Researcher: The target is a lipoprotein from Dyadobacter, possibly just one domain of it: MKAQKLPLLISLLLVAGSNACEPGPGRKDINCTEEFRTVGVKISGEPLSDYYTIRLSTSDTIRAKPGIEPSSGWYWILDDSYKELLKNRKEVFRFIGKRGNATVVDEEYLIEADHCHINKVSGKDEI

The starting binder is a nanobody, numbered sequentially along its chain: EVQLVESGGGVVQPGGSLRLSCVASRILTDSTRMAWYRQTPGNQRDWLATILSGDEVLYADSVKGRFTVSRDNAKNTVYLQMNSLRPEDTALYYCRDSFLGYWGQGTLVTVSS

Predicted starting complex, target first:
């Protein structure tokens, strides 16, 4: 009875993130989700001793801000602070992970942004 | 393991053209991301271009308008057409399987004088 109606208000299902990327154009500057989106990768095995992202179009090295720390094997690649830089285009980024002097992760990520958020178009979620 | 074999490098005068080929040991599809890089001695490999699904290509600013990437999936081959070559284009040219991360052995391009 009451539970059946509440599940049909599963506008929650439609609201819950899955439709944060509605395919149609909306009023983007008003209807953005409030999340601060981060693209990252889970690396199995021993922790990386160093990691960073290369923006391939410029060859610039990008690092997580102090205070952004790896957790449970997850490593930062890029976040919404790059949204304006990537607005309405896509670029290739290269994630480098090291253990000691050895490069043990070297992966390419295709990342784009709309006016609201960055999005990973392709690239591995886990390694 | 995927093997990538570049060919077509050589010596060319400034203003000349070369077409490089990269043959892959796996089946390439319209969704396979393939990239071209180049390297001069003592430097990191510089990204040049990536061919995406639907044959869209992203280029580094330094080569845009001079270099063109295409592919022929029936031949498991990606091409780099290089026009208006300059002495600073002298390098070892690599293709890369962007998703799997494999590199070729490289082909040398020398733009003399």
């Amino acid at each position: 009875m009451k539970a059946q109606k509440l599940p049909l208000l599963i506008s929650l299902l439609l609201v819950a993130g899955s439709n944060a990327c509605e395919p149609g154009p909306g009023r983007k500057d008003i209807n953005c989700t409030e999340e601060f989106r981060t693209v990252g990768v889970k690396i199995s095995g021993e922790p990386l001793s160093d990691y960073y992202t290369i923006r391939l179009s410029t060859s610039d090295t990008i690092r997580a801000k102090p205070g952004i720390e790896p957790s449970s094997g997850w490593y930062w690649i890029l976040d919404d602070s790059y949204k304006e830089l990537l607005k309405n285009r896509k670029e290739v980024f290269r994630f480098i992970g090291k253990r000691g002097n050895a490069t043990v992760v070297d992966e390419e990520y295709l990342i784009e942004a709309d006016h609201c958020h960055i999005n990973k178009v392709s690239g591995k979620d886990e390694i | 393991e995927v093997q990538l074999v570049e060919s077509g490098g050589g010596v060319v005068q400034p203003g000349g053209s070369l077409r490089l080929s990269c043959v892959a040991s796996r089946i390439l599809t319209d969704s396979t991301r393939m990239a071209w890089y180049r390297q001069t001695p003592g430097n990191q490999r510089d990204w040049l271009a990536t061919i995406l699904s639907g044959d869209e290509v992203l280029y580094a600013d330094s080569v845009k308008g001079r270099f063109t990437v295409s592919r022929d999936n029936a031949k498991n081959t990606v091409y780099l057409q290089m026009n208006s070559l300059r002495p600073e284009d002298t390098a070892l040219y690599y293709c890369r399987d962007s998703f799997l991360g494999y590199w070729g052995q490289g082909t040398l391009v020398t733009v003399s004088s």

Where does it sit?

Modeller: Mostly on target strands carrying basic Lys90 and Arg94, hydrophobic Val92 and Leu110, acidic Asp106, Glu107 and Glu108, and Ser122. Target loops around Leu56 and Lys124 complete the site. All structures and outcomes here are computed, not measured.

Researcher: What about mutating leucine 52 to arginine and glutamate 56 to phenylalanine, in the nanobody's CDR2?

Modeller: Leu52 rests against target Leu110, and Glu56 forms a salt bridge with target Lys90. The pair is predicted to be strongly deleterious, with no reliable binding pose. Losing the bridge while adding positive charge near that lysine may be the cause.

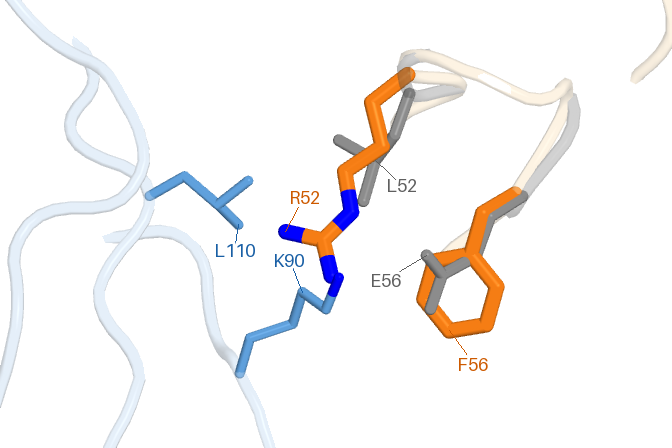
Leucine 52 to arginine and glutamate 56 to phenylalanine, overlaid on the earlier pose near target Lys90 and Leu110, with old side chains gray, new ones orange and target residues blue. These views use one predicted model apiece and draw its polar contacts as dashes; only those that persist from model to model count as bonds in the text.

Researcher: Arginine 33 to threonine, in CDR1, with threonine 50 to tyrosine?

Modeller: Arg33 hydrogen-bonds to target Ser122, while Thr50 grazes target Val92 and Glu108. This candidate is computed to be very unfavorable, and its placement is uncertain. Threonine may lack the reach, or tyrosine may crowd the strands.

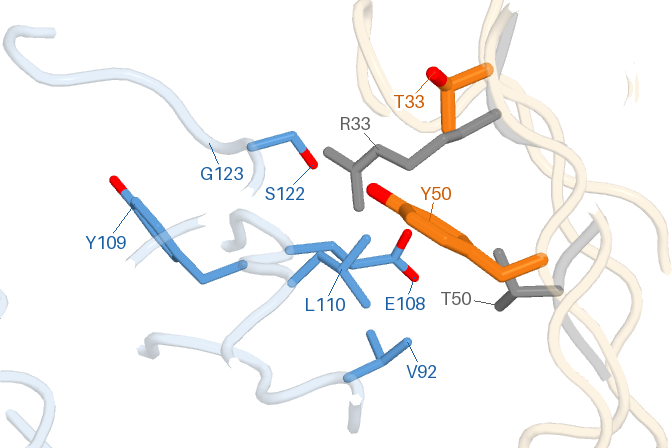
Arginine 33 to threonine and threonine 50 to tyrosine, near target Val92, Glu108 and Ser122.

Researcher: Leucine 52 to isoleucine?

Modeller: This alters the side chain lying on target Leu110. It is predicted to be beneficial and becomes the baseline. Ile52 keeps the same partner, so contacts alone don't explain the gain; its branched shape may fit better.

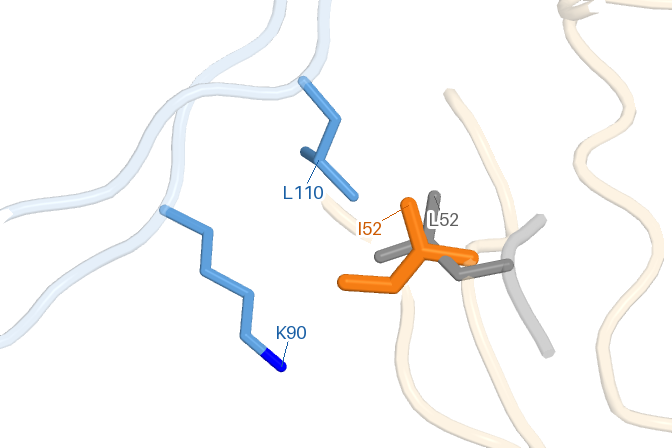
Leucine 52 to isoleucine, beside target Lys90 and Leu110.

Researcher: Arginine 33 to asparagine, plus arginine 96 to tyrosine and serine 98 to tyrosine in CDR3?

Modeller: In this baseline, both arginines form salt bridges with target Glu108, and Ser98 hydrogen-bonds to it. Arg96 also bridges to target Asp106. The combination is computed to be highly unfavorable. No dependable pose emerges, probably because the acidic patch loses several partners at once.

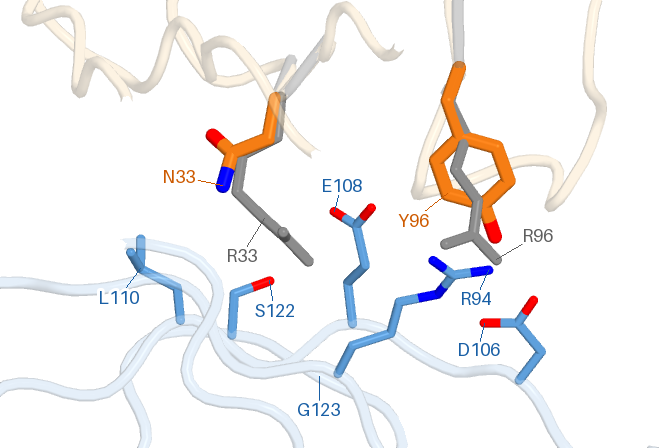
Arginine 33 to asparagine and arginine 96 to tyrosine, overlaid on the earlier pose near target Asp106 and Glu108.

Researcher: Leucine 100 to aspartate and glycine 101 to serine?

Modeller: Leu100 only brushes target Lys124, and Gly101 has no lasting contact. Together the mutations are computed to be favorable, and both carry forward. Asp100 still just brushes the lysine, while Ser101 hydrogen-bonds to target Glu107 and the backbone of target Asp106. Those bonds may help, though neither mutation is isolated.

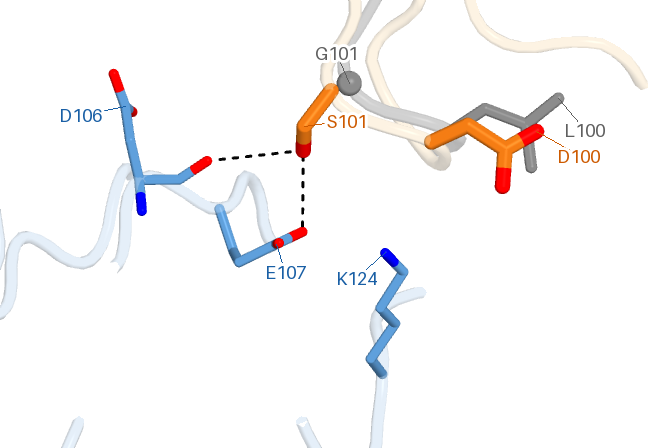
Leucine 100 to aspartate and glycine 101 to serine, near target Asp106, Glu107 and Lys124.

Researcher: Leucine 58 to histidine, with serine 98 to arginine?

Modeller: Leu58, in CDR2, leans on target Lys90, and Ser98 bonds to target Glu108. The effect is predicted to be severely deleterious, leaving no convincing pose. Histidine may pack poorly, or arginine may be too long despite its complementary charge.

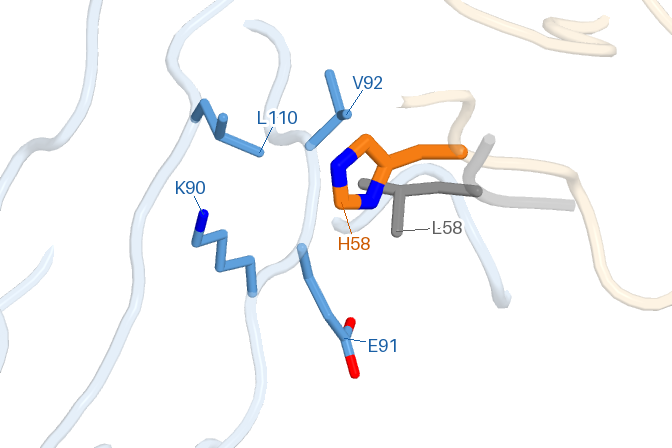
Leucine 58 to histidine, near target Lys90, Glu91 and Val92.

Researcher: Arginine 96 to methionine?

Modeller: Arg96 pairs with target Asp106 and Glu108 and bonds to the Asp106 backbone, but also sits near the like-charged target Arg94. Methionine is computed to be very unfavorable. It still lies against Glu108 but loses the polar links, which apparently outweigh any repulsion from Arg94.

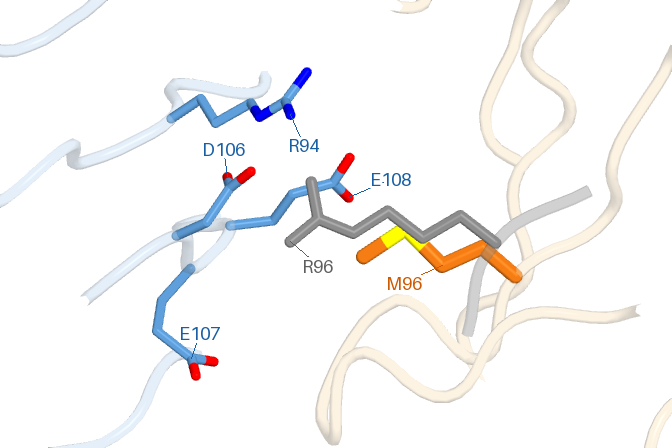
Arginine 96 to methionine, among target Arg94, Asp106 and Glu108.

Researcher: Arginine 33 to tyrosine and isoleucine 52 to methionine?

Modeller: Both residues touch target Leu110, and Arg33 also holds target Glu108 and Ser122. This candidate is predicted to be strongly deleterious and has no settled pose. Tyrosine cannot replace the salt bridge, and flexible methionine may fit less snugly.

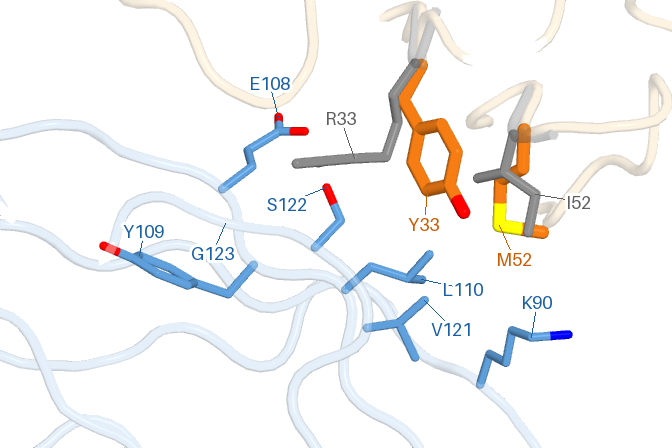
Arginine 33 to tyrosine and isoleucine 52 to methionine, overlaid on the earlier pose near target Glu108, Leu110 and Ser122.

Researcher: Arginine 33 to lysine, serine 98 to arginine and aspartate 100 to serine?

Modeller: Arg33 and Ser98 share target Glu108, while Asp100 skims target Lys124. The trio is computed to be highly unfavorable, without a trustworthy pose. Lysine keeps the charge but lacks arginine's broad hydrogen-bonding head, although Arg98 could equally be responsible.

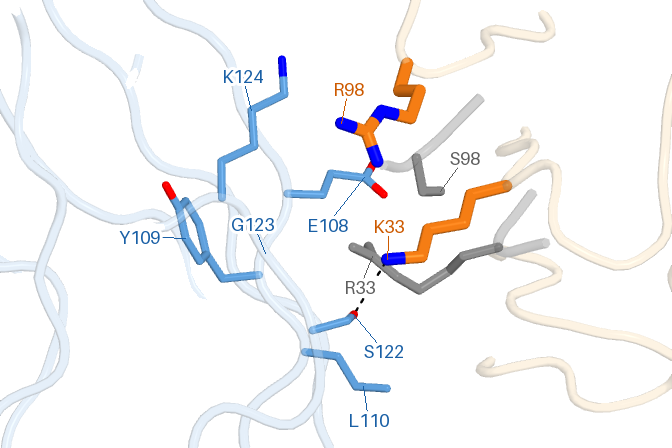
Arginine 33 to lysine and serine 98 to arginine, near target Glu108 and Ser122.

Researcher: Serine 98 to lysine, alone?

Modeller: That replaces the hydroxyl bonded to target Glu108. It is predicted to be severely deleterious, and the nanobody's placement becomes unclear. With two arginines already at that glutamate, there may be little room for another long, positive side chain.

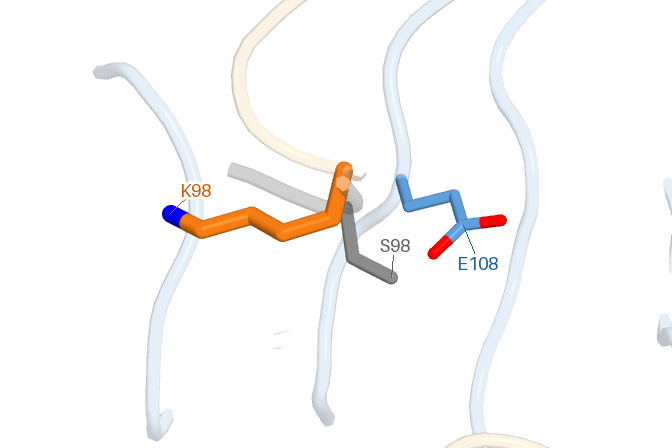
Serine 98 to lysine, beside target Glu108.

Researcher: Arginine 96 to threonine, serine 98 to leucine and phenylalanine 99 to leucine?

Modeller: Arg96 and Ser98 engage the acidic patch, and Phe99 covers target Gly123 and Lys124. The set is computed to be very unfavorable, with no reliable pose. Losing Arg96 may suffice, so this says little about Phe99.

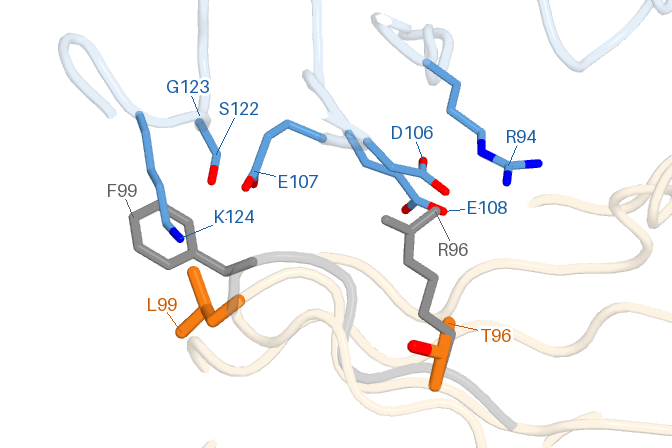
Arginine 96 to threonine and phenylalanine 99 to leucine, overlaid on the earlier pose near target Asp106, Glu108 and Lys124.

Researcher: Arginine 33 to proline, aspartate 100 to threonine and serine 101 to glycine?

Modeller: Arg33 reaches target Glu108, Leu110 and Ser122, Asp100 grazes target Lys124, and Ser101 bonds to target Asp106 and Glu107. The result is predicted to be deleterious. None of the replacements keeps a steady contact, which likely costs more than framework Trp47 gains by meeting target Val92.

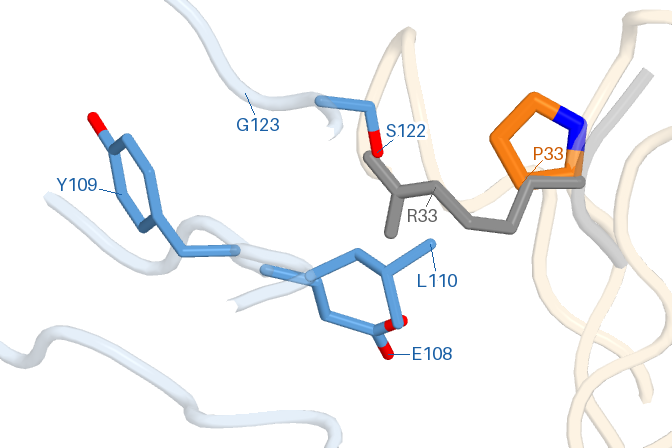
Arginine 33 to proline, near target Glu108, Leu110 and Ser122.

Researcher: Serine 31 to aspartate, threonine 50 to glycine and aspartate 100 to asparagine?

Modeller: Ser31, in CDR1, has no stable contact, Thr50 rests on target Val92, and Asp100 skims target Lys124. This candidate is predicted to be beneficial and becomes the baseline. Asp31 and Gly50 make no steady contact, and Asn100 remains marginal.

The gains are elsewhere: Arg33 settles against target Ser122, while framework Tyr37 and the Arg45 backbone engage target Arg94. Trp47 leaves target Ser57, and Ser101 loses its bond to target Asp106. Removing bulk at 50 may let the nanobody reseat, but no mutation can be credited individually.

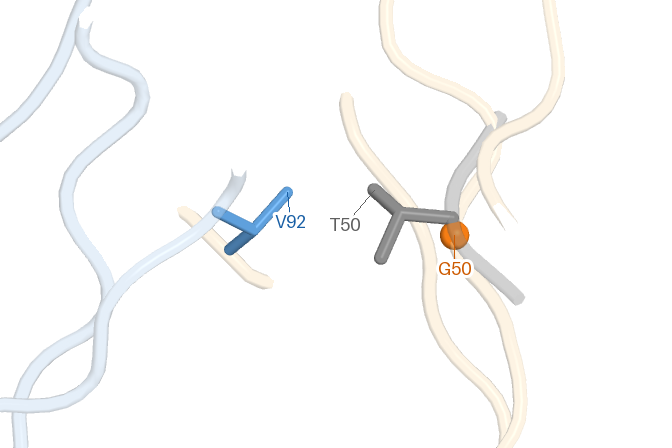
Threonine 50 to glycine, beside target Val92.

Researcher: Arginine 33 to isoleucine, isoleucine 52 to proline and serine 53 to tyrosine?

Modeller: Arg33 holds target Glu108, Leu110 and Ser122, Ile52 lies against target Lys90 and Leu110, and Ser53 brushes that lysine. These are computed to be strongly unfavorable together. Tyr53 reaches target Val92 and Leu110 and bonds to Glu108, but Ile33 makes only glancing contact and Pro52 nothing steady. The new contacts apparently cannot repay those losses.

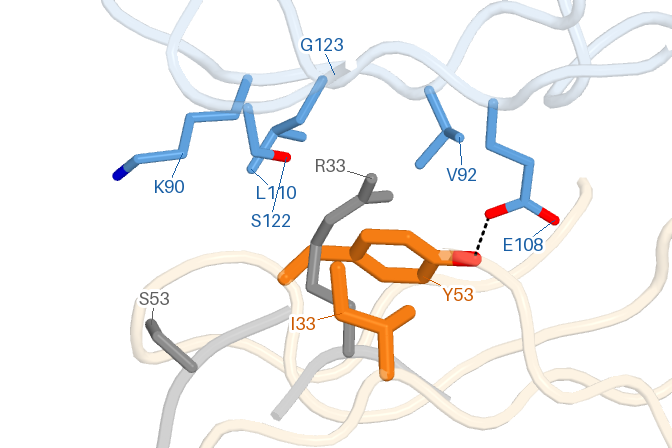
Arginine 33 to isoleucine and serine 53 to tyrosine, near target Val92, Glu108 and Leu110.

Researcher: Serine 98 to histidine?

Modeller: Ser98 now both nestles against target Glu108 and bonds to it. Histidine is predicted to be highly deleterious. It touches the glutamate without the bond, and Arg33 loses its salt bridge and its packing on target Leu110 and Ser122, suggesting that the ring displaces it.

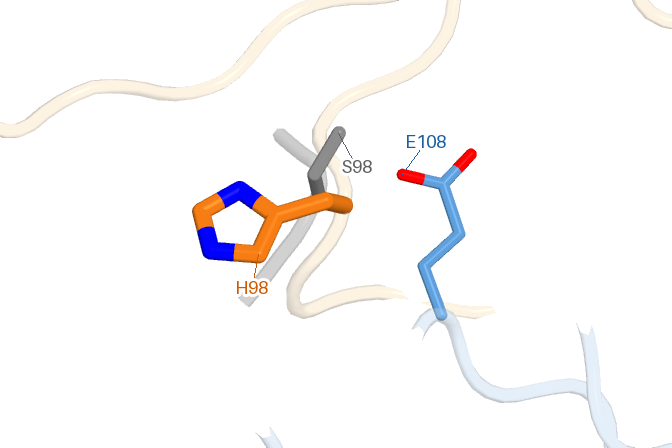
Serine 98 to histidine, beside target Glu108.

Researcher: Serine 98 to tryptophan?

Modeller: The same serine contacts with target Glu108 are at stake. This mutation is computed to be very unfavorable. Trp98 keeps a hydrogen bond and adds contact with target Val92, yet Arg33 suffers the same losses. Bulk is the likely problem, consistent with every replacement tried here.

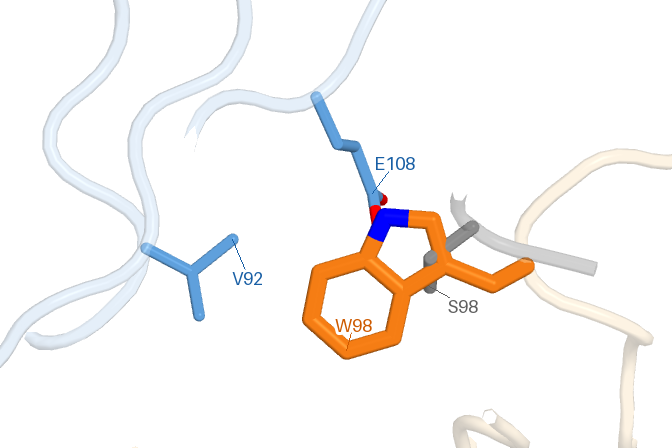
Serine 98 to tryptophan, beside target Val92 and Glu108.

Researcher: Which design is best overall?

Modeller: The one combining serine 31 to aspartate, threonine 50 to glycine, leucine 52 to isoleucine, leucine 100 to asparagine and glycine 101 to serine. It is computed to be far more favorable than the start, with a confidently modelled interface: EVQLVESGGGVVQPGGSLRLSCVASRILTDDTRMAWYRQTPGNQRDWLAGIISGDEVLYADSVKGRFTVSRDNAKNTVYLQMNSLRPEDTALYYCRDSFNSYWGQGTLVTVSS

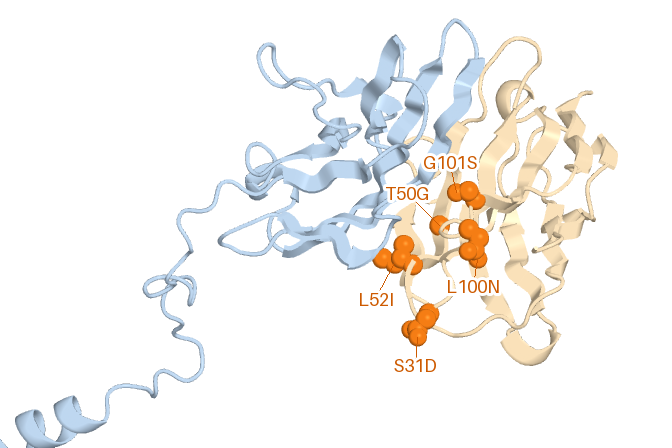
The final complex, with the target pale blue, the binder pale orange and side chains that differ from the start as orange spheres.

Researcher: What does this target want from a binder?

Modeller: The predictions favor a close polar network around target Glu108: Arg96, which also pairs with target Asp106, a small hydroxyl at 98, Tyr37 and Arg33. Single mutations support positions 96 and 98, while Arg33 is only ever changed alongside others.

Around that center, they favor a branched hydrophobic residue at 52 against target Leu110. The best model also keeps Glu56 at target Lys90, Ser101 at target Glu107, and packing from Trp47, Leu58 and Phe99. A small residue at 50 and a polar one at 100 appear compatible.

They argue against removing either arginine or enlarging position 98, even when a replacement offers opposite charge or extra contact.